# An antibody Fv against YafY: working through the edits

## The starting design and how it sits

The target is the DNA-binding transcriptional regulator YafY from an unclassified Breznakia; the sequence may be one domain of it. The binder is an antibody Fv, a VH paired with a VL. Residues are numbered sequentially along each chain, not by an antibody scheme.

Target: MRKDYRFFKLTRIPDIEMIDEYFVRDIPENIFERSDDFEMEMIQVTLLFDVSMRTRVFEKFEEEDIQIKEEGIYVYTEMPNNDLLDSYILSCGDKVKVITPDVVRTRIIEKAKKLLEKYNI

Starting VH and VL: VH: QVQLQQPGAELVRPGASVKLSCKASGYTFTDYQMNWFKQRPDQGLEWIGRISPKKDRIHYNQKFKDKAILTVDRSSSTAYMQLSSLTSEDSAVYYCTRIGRDGYDDEIIEYWGQGTSVTVSS VL: DVVMTQTPLSLPVSLGDQASISCRSSQTHLPEIINSHLHWYLQKPGQSPKLLIYKASNLASGVPDRFSGSGSGTDFTLKISRVEAEDLGVYFCSQGFGFPFTFGGGTKLEIK

Predicted structure:
Amino acid sequence: MRKDYRFFKLTRIPDIEMIDEYFVRDIPENIFERSDDFEMEMIQVTLLFDVSMRTRVFEKFEEEDIQIKEEGIYVYTEMPNNDLLDSYILSCGDKVKVITPDVVRTRIIEKAKKLLEKYNI
Amino acid sequence: QVQLQQPGAELVRPGASVKLSCKASGYTFTDYQMNWFKQRPDQGLEWIGRISPKKDRIHYNQKFKDKAILTVDRSSSTAYMQLSSLTSEDSAVYYCTRIGRDGYDDEIIEYWGQGTSVTVSS
Amino acid sequence: DVVMTQTPLSLPVSLGDQASISCRSSQTHLPEIINSHLHWYLQKPGQSPKLLIYKASNLASGVPDRFSGSGSGTDFTLKISRVEAEDLGVYFCSQGFGFPFTFGGGTKLEIK
């Protein structure tokens, strides 16, 4: 079995290299939830993006993972099955839907419900 | 004229590996993904995966990711699927396929090879 | 995985009969997109599958107009108005909106 992972490696930013290289290499919003980042279980996802996301999709994903269809932009890719995936999806707001797999879609829905609860909705 | 040429049959022993070929002609090989399907009488059609020959990008059905390895040889316009650790469950007809014309959805299969019948017997 | 359920599994007919084949998707959360990704194939005896209908209702090139497809949501139907001998074989529906692509179990159209 071949494991393939797509993980951005942050490079040192010249003007801030003396501050904290650790801070640059981590995703700040998720630092407390990265305890299992070294175990990179990959999951095949199908994402449907709004056409307004075209530039961001083509900047992030390989061209061969992207298919433009009647209802939007489909992306078929393997991503880490962890909070990094969920954070990316949520960062797209309402411009993305998880088509498959169900476990990822369910996770995103639960996180969105908890977010609404913080605003008493 | 789009053609996908496959050998008709392969007889293999349990536990062995086999490498199935699919020679493409009549189009620019690197412009289209090659999909592979398995067909058994009792299980119908199953999608194994696809390979995009421009950069060798592969999307597997998770069911087959430990069974099948998809590759291409761009110089000969030939796609390959290697099946490993063969058992009787692997006895099937295997098809290579291509989608329709440019700009159509990647899920609409218009061109099918003739299929290779793999028989795993002791 | 999305399950595509076909009925009937076997459909015996006489030449000239009407035939109707059903396909149901297990995907119920996004029913509005299914018809754009539902396709029908015919596999005649001894042959490879052949595209028959794409996106639920569009006839592939060279397919006679006695074939039609319809449906929405999770339920789809393929109809043949007058069965001819060349129509015999196994019919499959498929979905392609998410990986893995999946097929129905097939409906064998055969002479009584």
């Amino acid at each position: 079995m071949r494991k393939d992972y797509r993980f951005f490696k942050l490079t040192r930013i010249p003007d801030i290299e003396m501050i904290d290289e650790y801070f640059v290499r981590d995703i700040p919003e998720n630092i407390f939830e990265r305890s299992d980042d070294f175990e990179m279980e990959m999951i095949q996802v199908t994402l449907l993006f709004d056409v307004s996301m075209r530039t961001r999709v083509f900047e992030k994903f390989e061209e061969e993972d992207i298919q433009i269809k009647e209802e939007g932009i489909y992306v078929y890719t393997e991503m880490p099955n962890n909070d990094l995936l969920d954070s990316y999806i949520l960062s797209c707001g309402d411009k993305v839907k998880v088509i498959t797999p169900d476990v990822v879609r369910t996770r995103i829905i639960e996180k969105a419900k908890k977010l609404l609860e913080k605003y008493n909705i | 004229q789009v053609q996908l040429q496959q050998p008709g049959a392969e007889l293999v022993r349990p536990g062995a590996s086999v490498k199935l070929s699919c020679k493409a002609s009549g189009y620019t090989f690197t412009d289209y993904q090659m999909n592979w399907f398995k067909q058994r009488p009792d299980q119908g059609l199953e999608w194994i995966g696809r390979i995009s020959p421009k950069k060798d990008r592969i999307h597997y059905n998770q069911k087959f990711k430990d069974k099948a390895i998809l590759t291409v040889d761009r110089s000969s316009s030939t796609a390959y699927m290697q099946l490993s650790s063969l058992t009787s469950e692997d006895s099937a007809v295997y098809y290579c396929t291509r989608i329709g014309r440019d700009g159509y959805d990647d899920e609409i299969i218009e061109y099918w090879g003739q299929g290779t019948s793999v028989t795993v017997s002791s | 995985d999305v399950v595509m359920t076909q009925t009937p599994l076997s459909l015996p007919v006489s030449l000239g009969d009407q035939a109707s084949i059903s396909c149901r998707s297990s995907q119920t959360h996004l029913p509005e997109i299914i018809n754009s990704h539902l396709h029908w194939y015919l596999q005649k005896p001894g042959q490879s599958p052949k595209l028959l209908i794409y996106k639920a209702s569009n006839l592939a090139s060279g397919v006679p107009d006695r074939f039609s497809g319809s449906g929405s949501g999770t339920d789809f139907t393929l109809k043949i108005s007058r069965v001819e001998a060349e129509d015999l074989g196994v019919y499959f529906c498929s979905q392609g909106f998410g990986f893995p692509f999946t097929f129905g179990g097939g409906t064998k159209l055969e002479i009584k």

Every structure here is computed, and every change in binding is a prediction, not a measurement.

The starting VH faces an acidic helix. Its S52, K55 and R57 pack on the target's E64, R57 forms a salt bridge with the target's D65, and H59 hydrogen-bonds to D65 and to the backbone of Y76. Further along, VH D106 and E107 pair with the target's K69. The VL covers the neighbouring strands and loop: H37 hydrogen-bonds to the target's E71 and Y74, K55 forms a salt bridge with E70, F97 packs on I99, and F99 packs on Q44 and Y76. This design is the first baseline, and each mutant is compared with the baseline of the moment.

## VH D106N with VL H37L

Q: In the baseline, VH D106 packs on the target's Q67 and forms a salt bridge with K69, while VL H37 packs on and hydrogen-bonds to E71 and Y74. Rate D106N/H37L: helps, hurts, or neutral?

A: Hurts, and by a large margin, in the prediction. The baseline stays. The model settles on no trustworthy placement for the mutant, so its new contacts can't be read. A likely reason is lost polarity: asparagine has no charge to offer K69, and leucine's side chain can't hydrogen-bond.

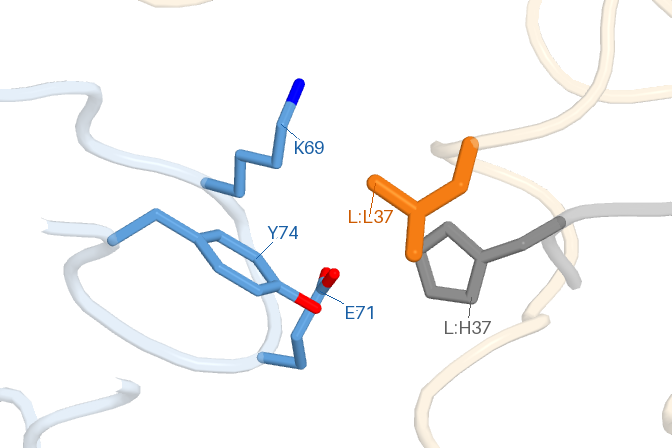
Close-up of VL H37L with the target's K69, E71 and Y74; the old side chain is gray, the new one orange and the target's residues blue. These views use one predicted model apiece and draw its polar contacts as dashes; the text goes by what most predictions agree on, which may be fewer bonds.

## VH Y104E with VL F99M

Q: VH Y104 has no lasting contact with the target. VL F99 packs on the target's Q44 and Y76, and its backbone hydrogen-bonds to T46 and T100. State how the Y104E/F99M substitution alters the interaction between the binder and the target.

A: The interaction is predicted to be enhanced, and this mutant becomes the baseline. M99 keeps every contact F99 had. The backbone of E104 now hydrogen-bonds to the target's Q67, and VL F101 gains packing on Y76. Methionine is flexible and greasy, which probably lets it replace phenylalanine here, but the two edits can't be credited separately.

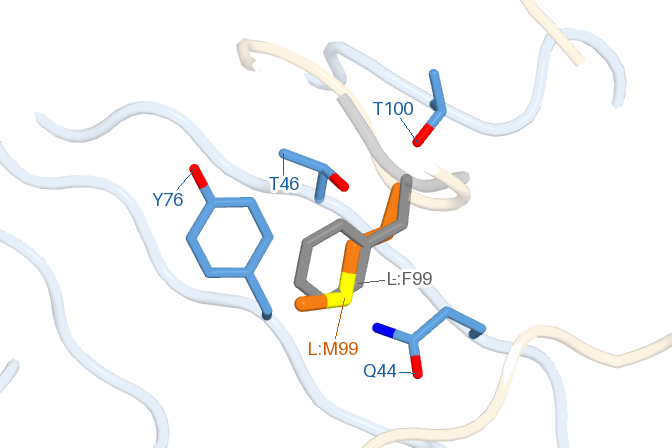
Close-up of VL F99M with the target's Q44, T46, Y76 and T100.

## VH K55R with VL H29F

Q: VH K55 packs on the target's E64; VL H29 packs on R105 and hydrogen-bonds to it. So if I introduce K55R/H29F, does predicted binding go down?

A: Yes, it drops, and the baseline stays. R55 gains salt bridges with the target's E63 and E64 and still packs on E64, yet F29 holds no stable contact. Elsewhere, VH D106 loses its salt bridge with K69, the backbone of VL G96 loses its hydrogen bond to K69, and VL F97 no longer packs on Y74. Phenylalanine can't replace histidine's side-chain hydrogen bond, which may contribute to the loss.

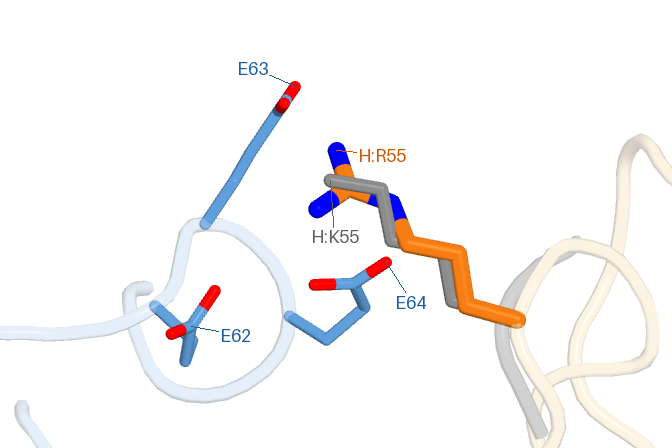
Close-up of VH K55R with the target's E62, E63 and E64.

## VH D105E with VL H29F

Q: VH D105 only grazes the target's Q67, and VL H29 again packs on and hydrogen-bonds to R105. With respect to the target, is the D105E/H29F variant of the binder predicted to bind more tightly than the baseline?

A: No; predicted binding is weaker, and the baseline stays. E105 finds no stable partner. F29 this time packs on the target's I99 and R105, but without the hydrogen bond. The G96 backbone bond to K69 and the F97 packing on Y74 disappear as well. Packing alone may not make up for the lost polar contact at VL 29.

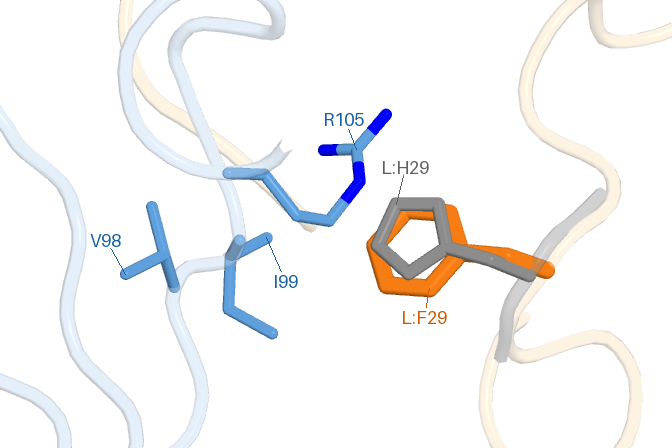
Close-up of VL H29F with the target's V98, I99 and R105.

## VH G103Y/E104D/D105E with VL F101L

Q: The backbones of VH G103 and E104 each hydrogen-bond to the target's Q67, D105 lies near Q67 with little contact, and VL F101 packs on Y76. Does G103Y/E104D/D105E/F101L weaken the predicted interaction between the binder and the target?

A: Yes, it weakens the interaction severely in the prediction, so the baseline stays. E105 gains a salt bridge with the target's K69, but Y103 and L101 hold nothing steadily and D104 only brushes Q67. The VL also loses G96's backbone bond to K69 and F97's packing on Y74. Swapping tiny glycine for bulky tyrosine may disturb this loop, though four edits came together.

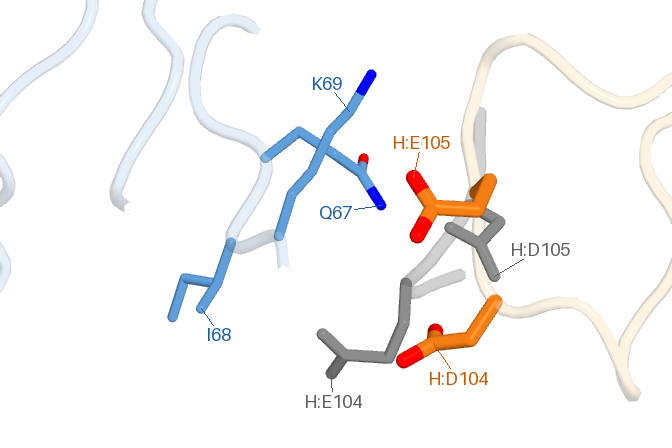
Close-up of VH D105E and E104D with the target's Q67, I68 and K69.

## VH H59N with VL H37D

Q: VH H59 packs on the target's D65 and Y76 and hydrogen-bonds to D65 and to the backbone of Y76. VL H37 packs on K69, E71 and Y74, with hydrogen bonds to E71 and Y74. Rate H59N/H37D: helps, hurts, or neutral?

A: Hurts, according to the prediction; the baseline stays. N59 keeps its bond to the backbone of Y76 but trades D65 for Q44. D37 gains a salt bridge with K69 while sitting near E71, a like charge. VH Q33, VL I33 and VL S36 pick up contacts with E64, I99 and E71, whereas VH D106 loses K69 and VL F97 loses Y74. Repulsion between D37 and E71 is one plausible cost.

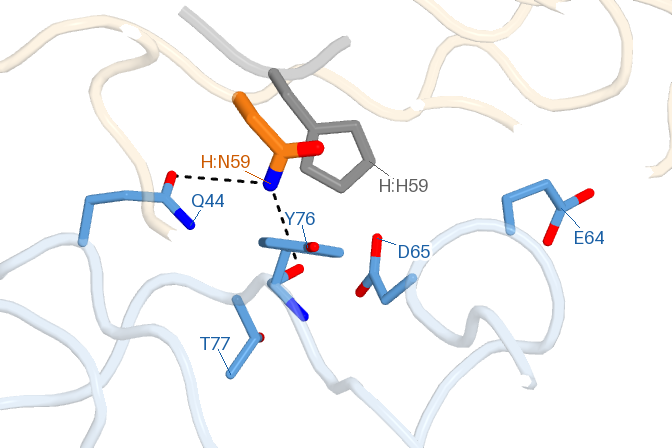
Close-up of VH H59N with the target's Q44, E64, D65, Y76 and T77.

## VH R57Y/D106G/E107R with VL F101Y

Q: VH R57 packs on the target's E64 and forms a salt bridge with D65. VH D106 and E107 both pair with K69, D106 also packs on Q67, and VL F101 packs on Y76. State how the R57Y/D106G/E107R/F101Y substitution alters the interaction between the binder and the target.

A: The interaction is predicted to be greatly diminished, and the baseline stays. The model gives no reliable position for any of the four new residues. The charges suggest a reason: the edits remove the arginine facing D65 and both acids facing K69, and add an arginine where K69 would repel it.

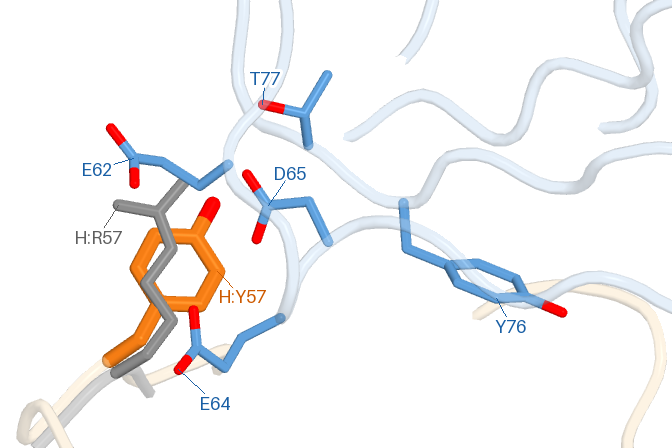
Close-up of VH R57Y, with the variant laid onto the earlier design's pose, and the target's E62, E64, D65, Y76 and T77.

## VH D102S with VL P31H/S36K/F97Y

Q: VH D102 and VL P31 have no lasting contact with the target. VL S36 hydrogen-bonds to the target's E70, and VL F97 packs on Y74 and I99. So if I introduce D102S/P31H/S36K/F97Y, does predicted binding go down?

A: No, it goes up, and this mutant becomes the baseline. S102 and H31 still touch nothing steadily. K36 packs on E70, and Y97 keeps both packing partners while its backbone hydrogen-bonds to Y76. VL H37 loses its packing on Y74. A positive lysine beside an acidic loop makes sense, but the gain belongs to the set.

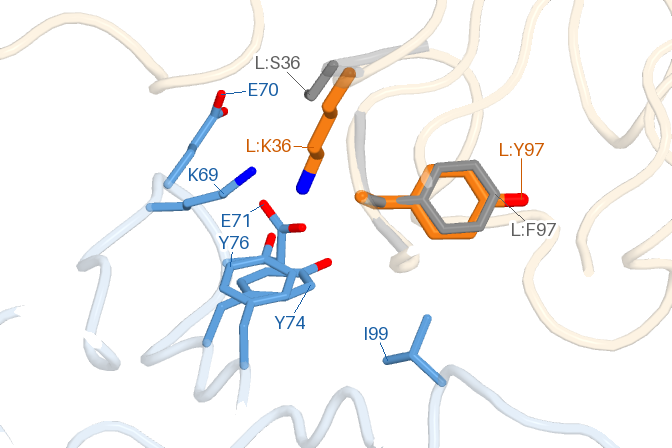
Close-up of VL F97Y and S36K with the target's K69, E70, E71, Y74, Y76 and I99.

## VL H29Y/K36E/H37L/Y97L

Q: In the VL, H29 packs on and hydrogen-bonds to the target's R105, K36 packs on E70, H37 packs on K69 and E71 with a hydrogen bond to E71, and Y97 packs on Y74 and I99 with a backbone bond to Y76. With respect to the target, is the H29Y/K36E/H37L/Y97L variant predicted to bind more tightly than the baseline?

A: No; predicted binding is far weaker, and the baseline stays. Y29 only packs on R105. E36 packs on E71 despite the like charge, L37 packs on K69 and Y74, and L97 packs on I99 with its backbone bond moved to T46. VH R57 and G103 gain contacts with E62, D65 and I68, but VH H59 loses D65 packing and all its Y76 contacts. Placing a negative charge at VL 36 probably suits this acidic patch poorly.

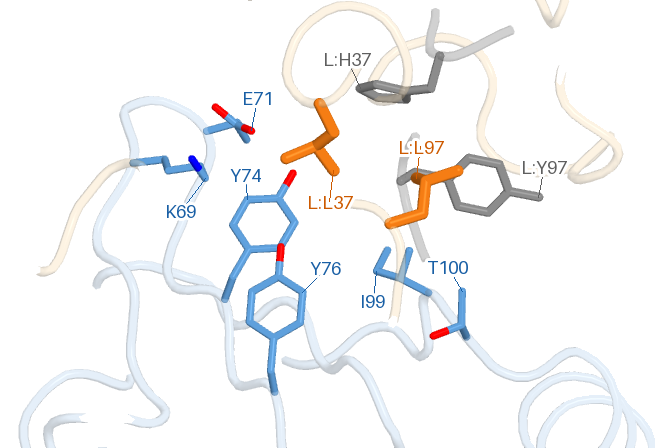
Close-up of VL Y97L and H37L with the target's K69, E71, Y74, Y76, I99 and T100.

## VH R57T/E107T with VL K36E/Y97L

Q: VH R57 packs on the target's E64 and pairs with D65, and VH E107 pairs with K69. VL K36 packs on E70; VL Y97 packs on Y74 and I99, with a backbone bond to Y76. Does R57T/E107T/K36E/Y97L weaken the predicted interaction between the binder and the target?

A: Yes, the prediction shows a large loss, and the baseline stays. T57 still packs on E64 but has no salt bridge, T107 touches nothing steadily, and E36 sits near the like-charged E70. L97 keeps its packing but not its backbone bond, and VL H37 stops packing on E71. The likely theme is charge: two salt bridges vanish and a repulsion appears.

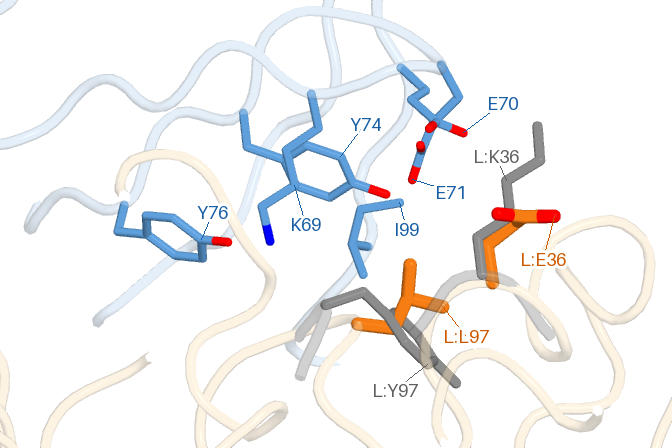
Close-up of VL Y97L and K36E with the target's K69, E70, E71, Y74, Y76 and I99.

## VH K54E/D56N

Q: VH K54 makes slight contact with the target's E64, and VH D56 makes none that lasts. Rate K54E/D56N: helps, hurts, or neutral?

A: Neutral, as predicted; the baseline stays. Neither new residue holds a stable contact, and VH S52 loses its packing on E64. Since neither original side chain is a firm anchor, little may depend on them.

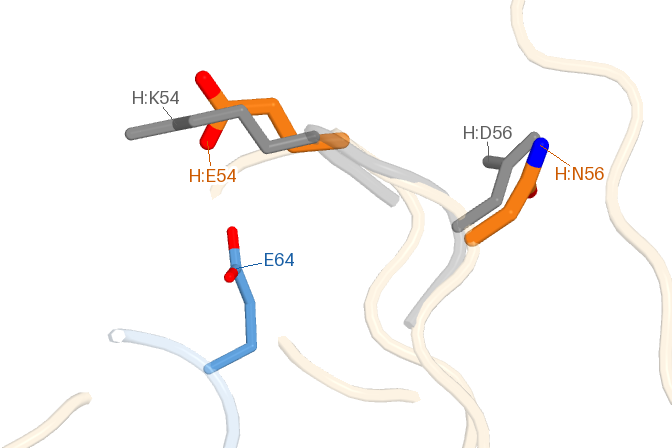
Close-up of VH K54E and D56N with the target's E64.

## VL H29Y/M99V

Q: VL H29 packs on and hydrogen-bonds to the target's R105. VL M99 packs on Y76, and its backbone hydrogen-bonds to T46 and T100. State how the H29Y/M99V substitution alters the interaction between the binder and the target.

A: The interaction is predicted to be strongly diminished, so the baseline stays. Y29 does well on paper: it keeps R105, packs on I99 and hydrogen-bonds to that residue's backbone. V99 still packs on Y76 but loses both backbone bonds. VL Q27, Y97 and F101 also lose contacts with I99 or Y76. Valine is shorter than methionine and may fill this spot less well.

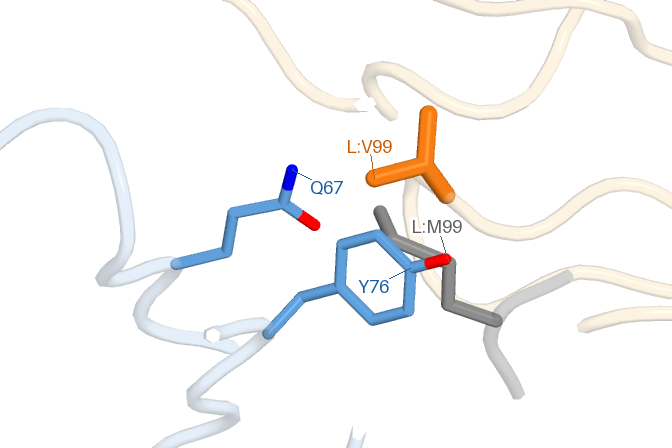
Close-up of VL M99V, with the old binder laid onto the new pose, and the target's Q67 and Y76.

## VH E107D with VL H37E

Q: VH E107 forms a salt bridge with the target's K69. VL H37 packs on K69 and E71 and hydrogen-bonds to E71. So if I introduce E107D/H37E, does predicted binding go down?

A: Yes, it drops sharply, and the baseline stays. D107 keeps the salt bridge. E37 keeps the packing and adds its own salt bridge with K69, but lies close to like-charged E71. VL K36 gains a salt bridge with E70 and packing on E71, while VL H29 loses its bond to R105. Repulsion from E71 may matter, though the contacts don't fully explain so large a fall.

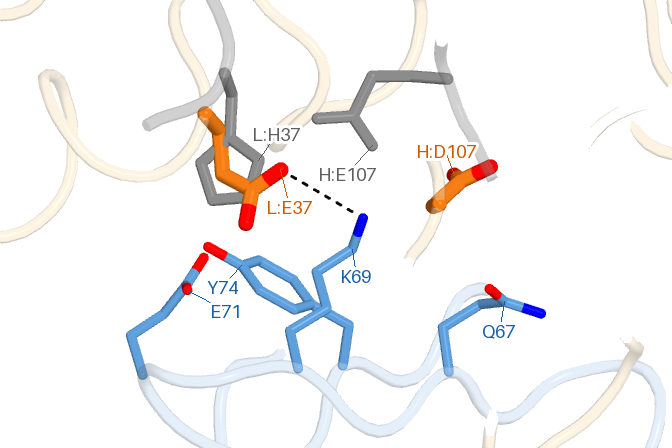
Close-up of VL H37E and VH E107D with the target's Q67, K69, E71 and Y74.

## VH H59V with VL Q27D

Q: VH H59 packs on the target's D65 and Y76, with hydrogen bonds to D65 and the backbone of Y76. The side chain of VL Q27 hydrogen-bonds to the backbone of I99. With respect to the target, is the H59V/Q27D variant predicted to bind more tightly than the baseline?

A: No; predicted binding is much weaker, and the baseline stays. V59 packs only on Q44, and D27 swaps the I99 bond for a salt bridge with R105. VL H37 gains packing and a hydrogen bond with Y74, but VL Y97 loses Y74 and Y76, and F101 loses Y76. Valine's side chain can't hydrogen-bond, a likely part of the cost.

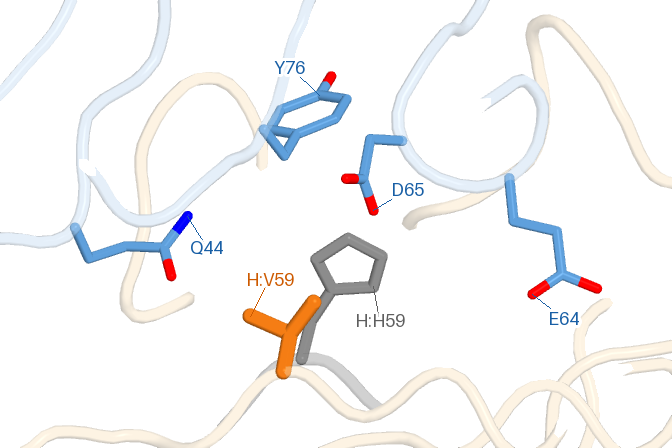
Close-up of VH H59V with the target's Q44, E64, D65 and Y76.

## The overall best design

The best design is the baseline carrying VH D102S/Y104E and VL P31H/S36K/F97Y/F99M. It is predicted to bind far better than the start, with moderate confidence in its modelled interface.

Final VH and VL: VH: QVQLQQPGAELVRPGASVKLSCKASGYTFTDYQMNWFKQRPDQGLEWIGRISPKKDRIHYNQKFKDKAILTVDRSSSTAYMQLSSLTSEDSAVYYCTRIGRSGEDDEIIEYWGQGTSVTVSS VL: DVVMTQTPLSLPVSLGDQASISCRSSQTHLHEIINKHLHWYLQKPGQSPKLLIYKASNLASGVPDRFSGSGSGTDFTLKISRVEAEDLGVYFCSQGYGMPFTFGGGTKLEIK

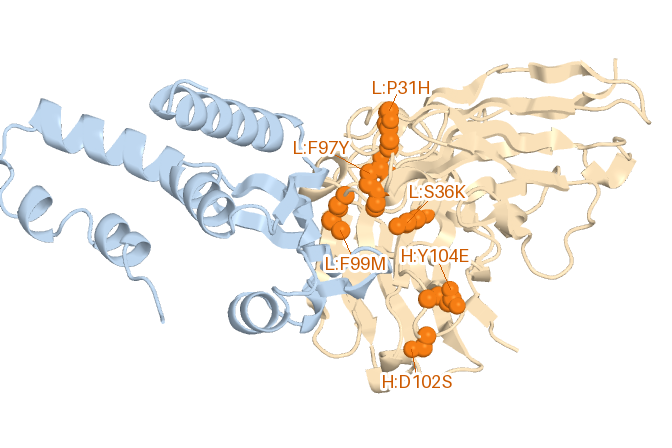
The whole final complex, with the target pale blue, the binder pale orange and the side chains that differ from the start shown as orange spheres.

## What this target wants from a binder

The predictions favor matching charge to each patch. Opposite the target's E64 and D65, keep VH R57 positive and VH H59 able to hydrogen-bond; every replacement tried at either position came in a weaker mutant. Opposite K69, keep acids at VH D106 and E107. Near E70 and E71, a lysine at VL 36 looks better than a glutamate.

VL H37 seems best left as histidine: leucine, aspartate and glutamate all appear in weaker mutants. At VL H29, phenylalanine and tyrosine do too, even where tyrosine keeps its contacts. Against Y74, Y76 and I99, the predictions favor an aromatic at VL 97, methionine at VL 99 and phenylalanine at VL 101.

Avoid acids beside E70 and E71, and don't count on one new salt bridge to rescue a mutant that loses contacts elsewhere. VH K54 and D56 look tolerant, at least when changed together. Most of these edits were tested in groups, so each single-position lesson is a lead, not a settled rule.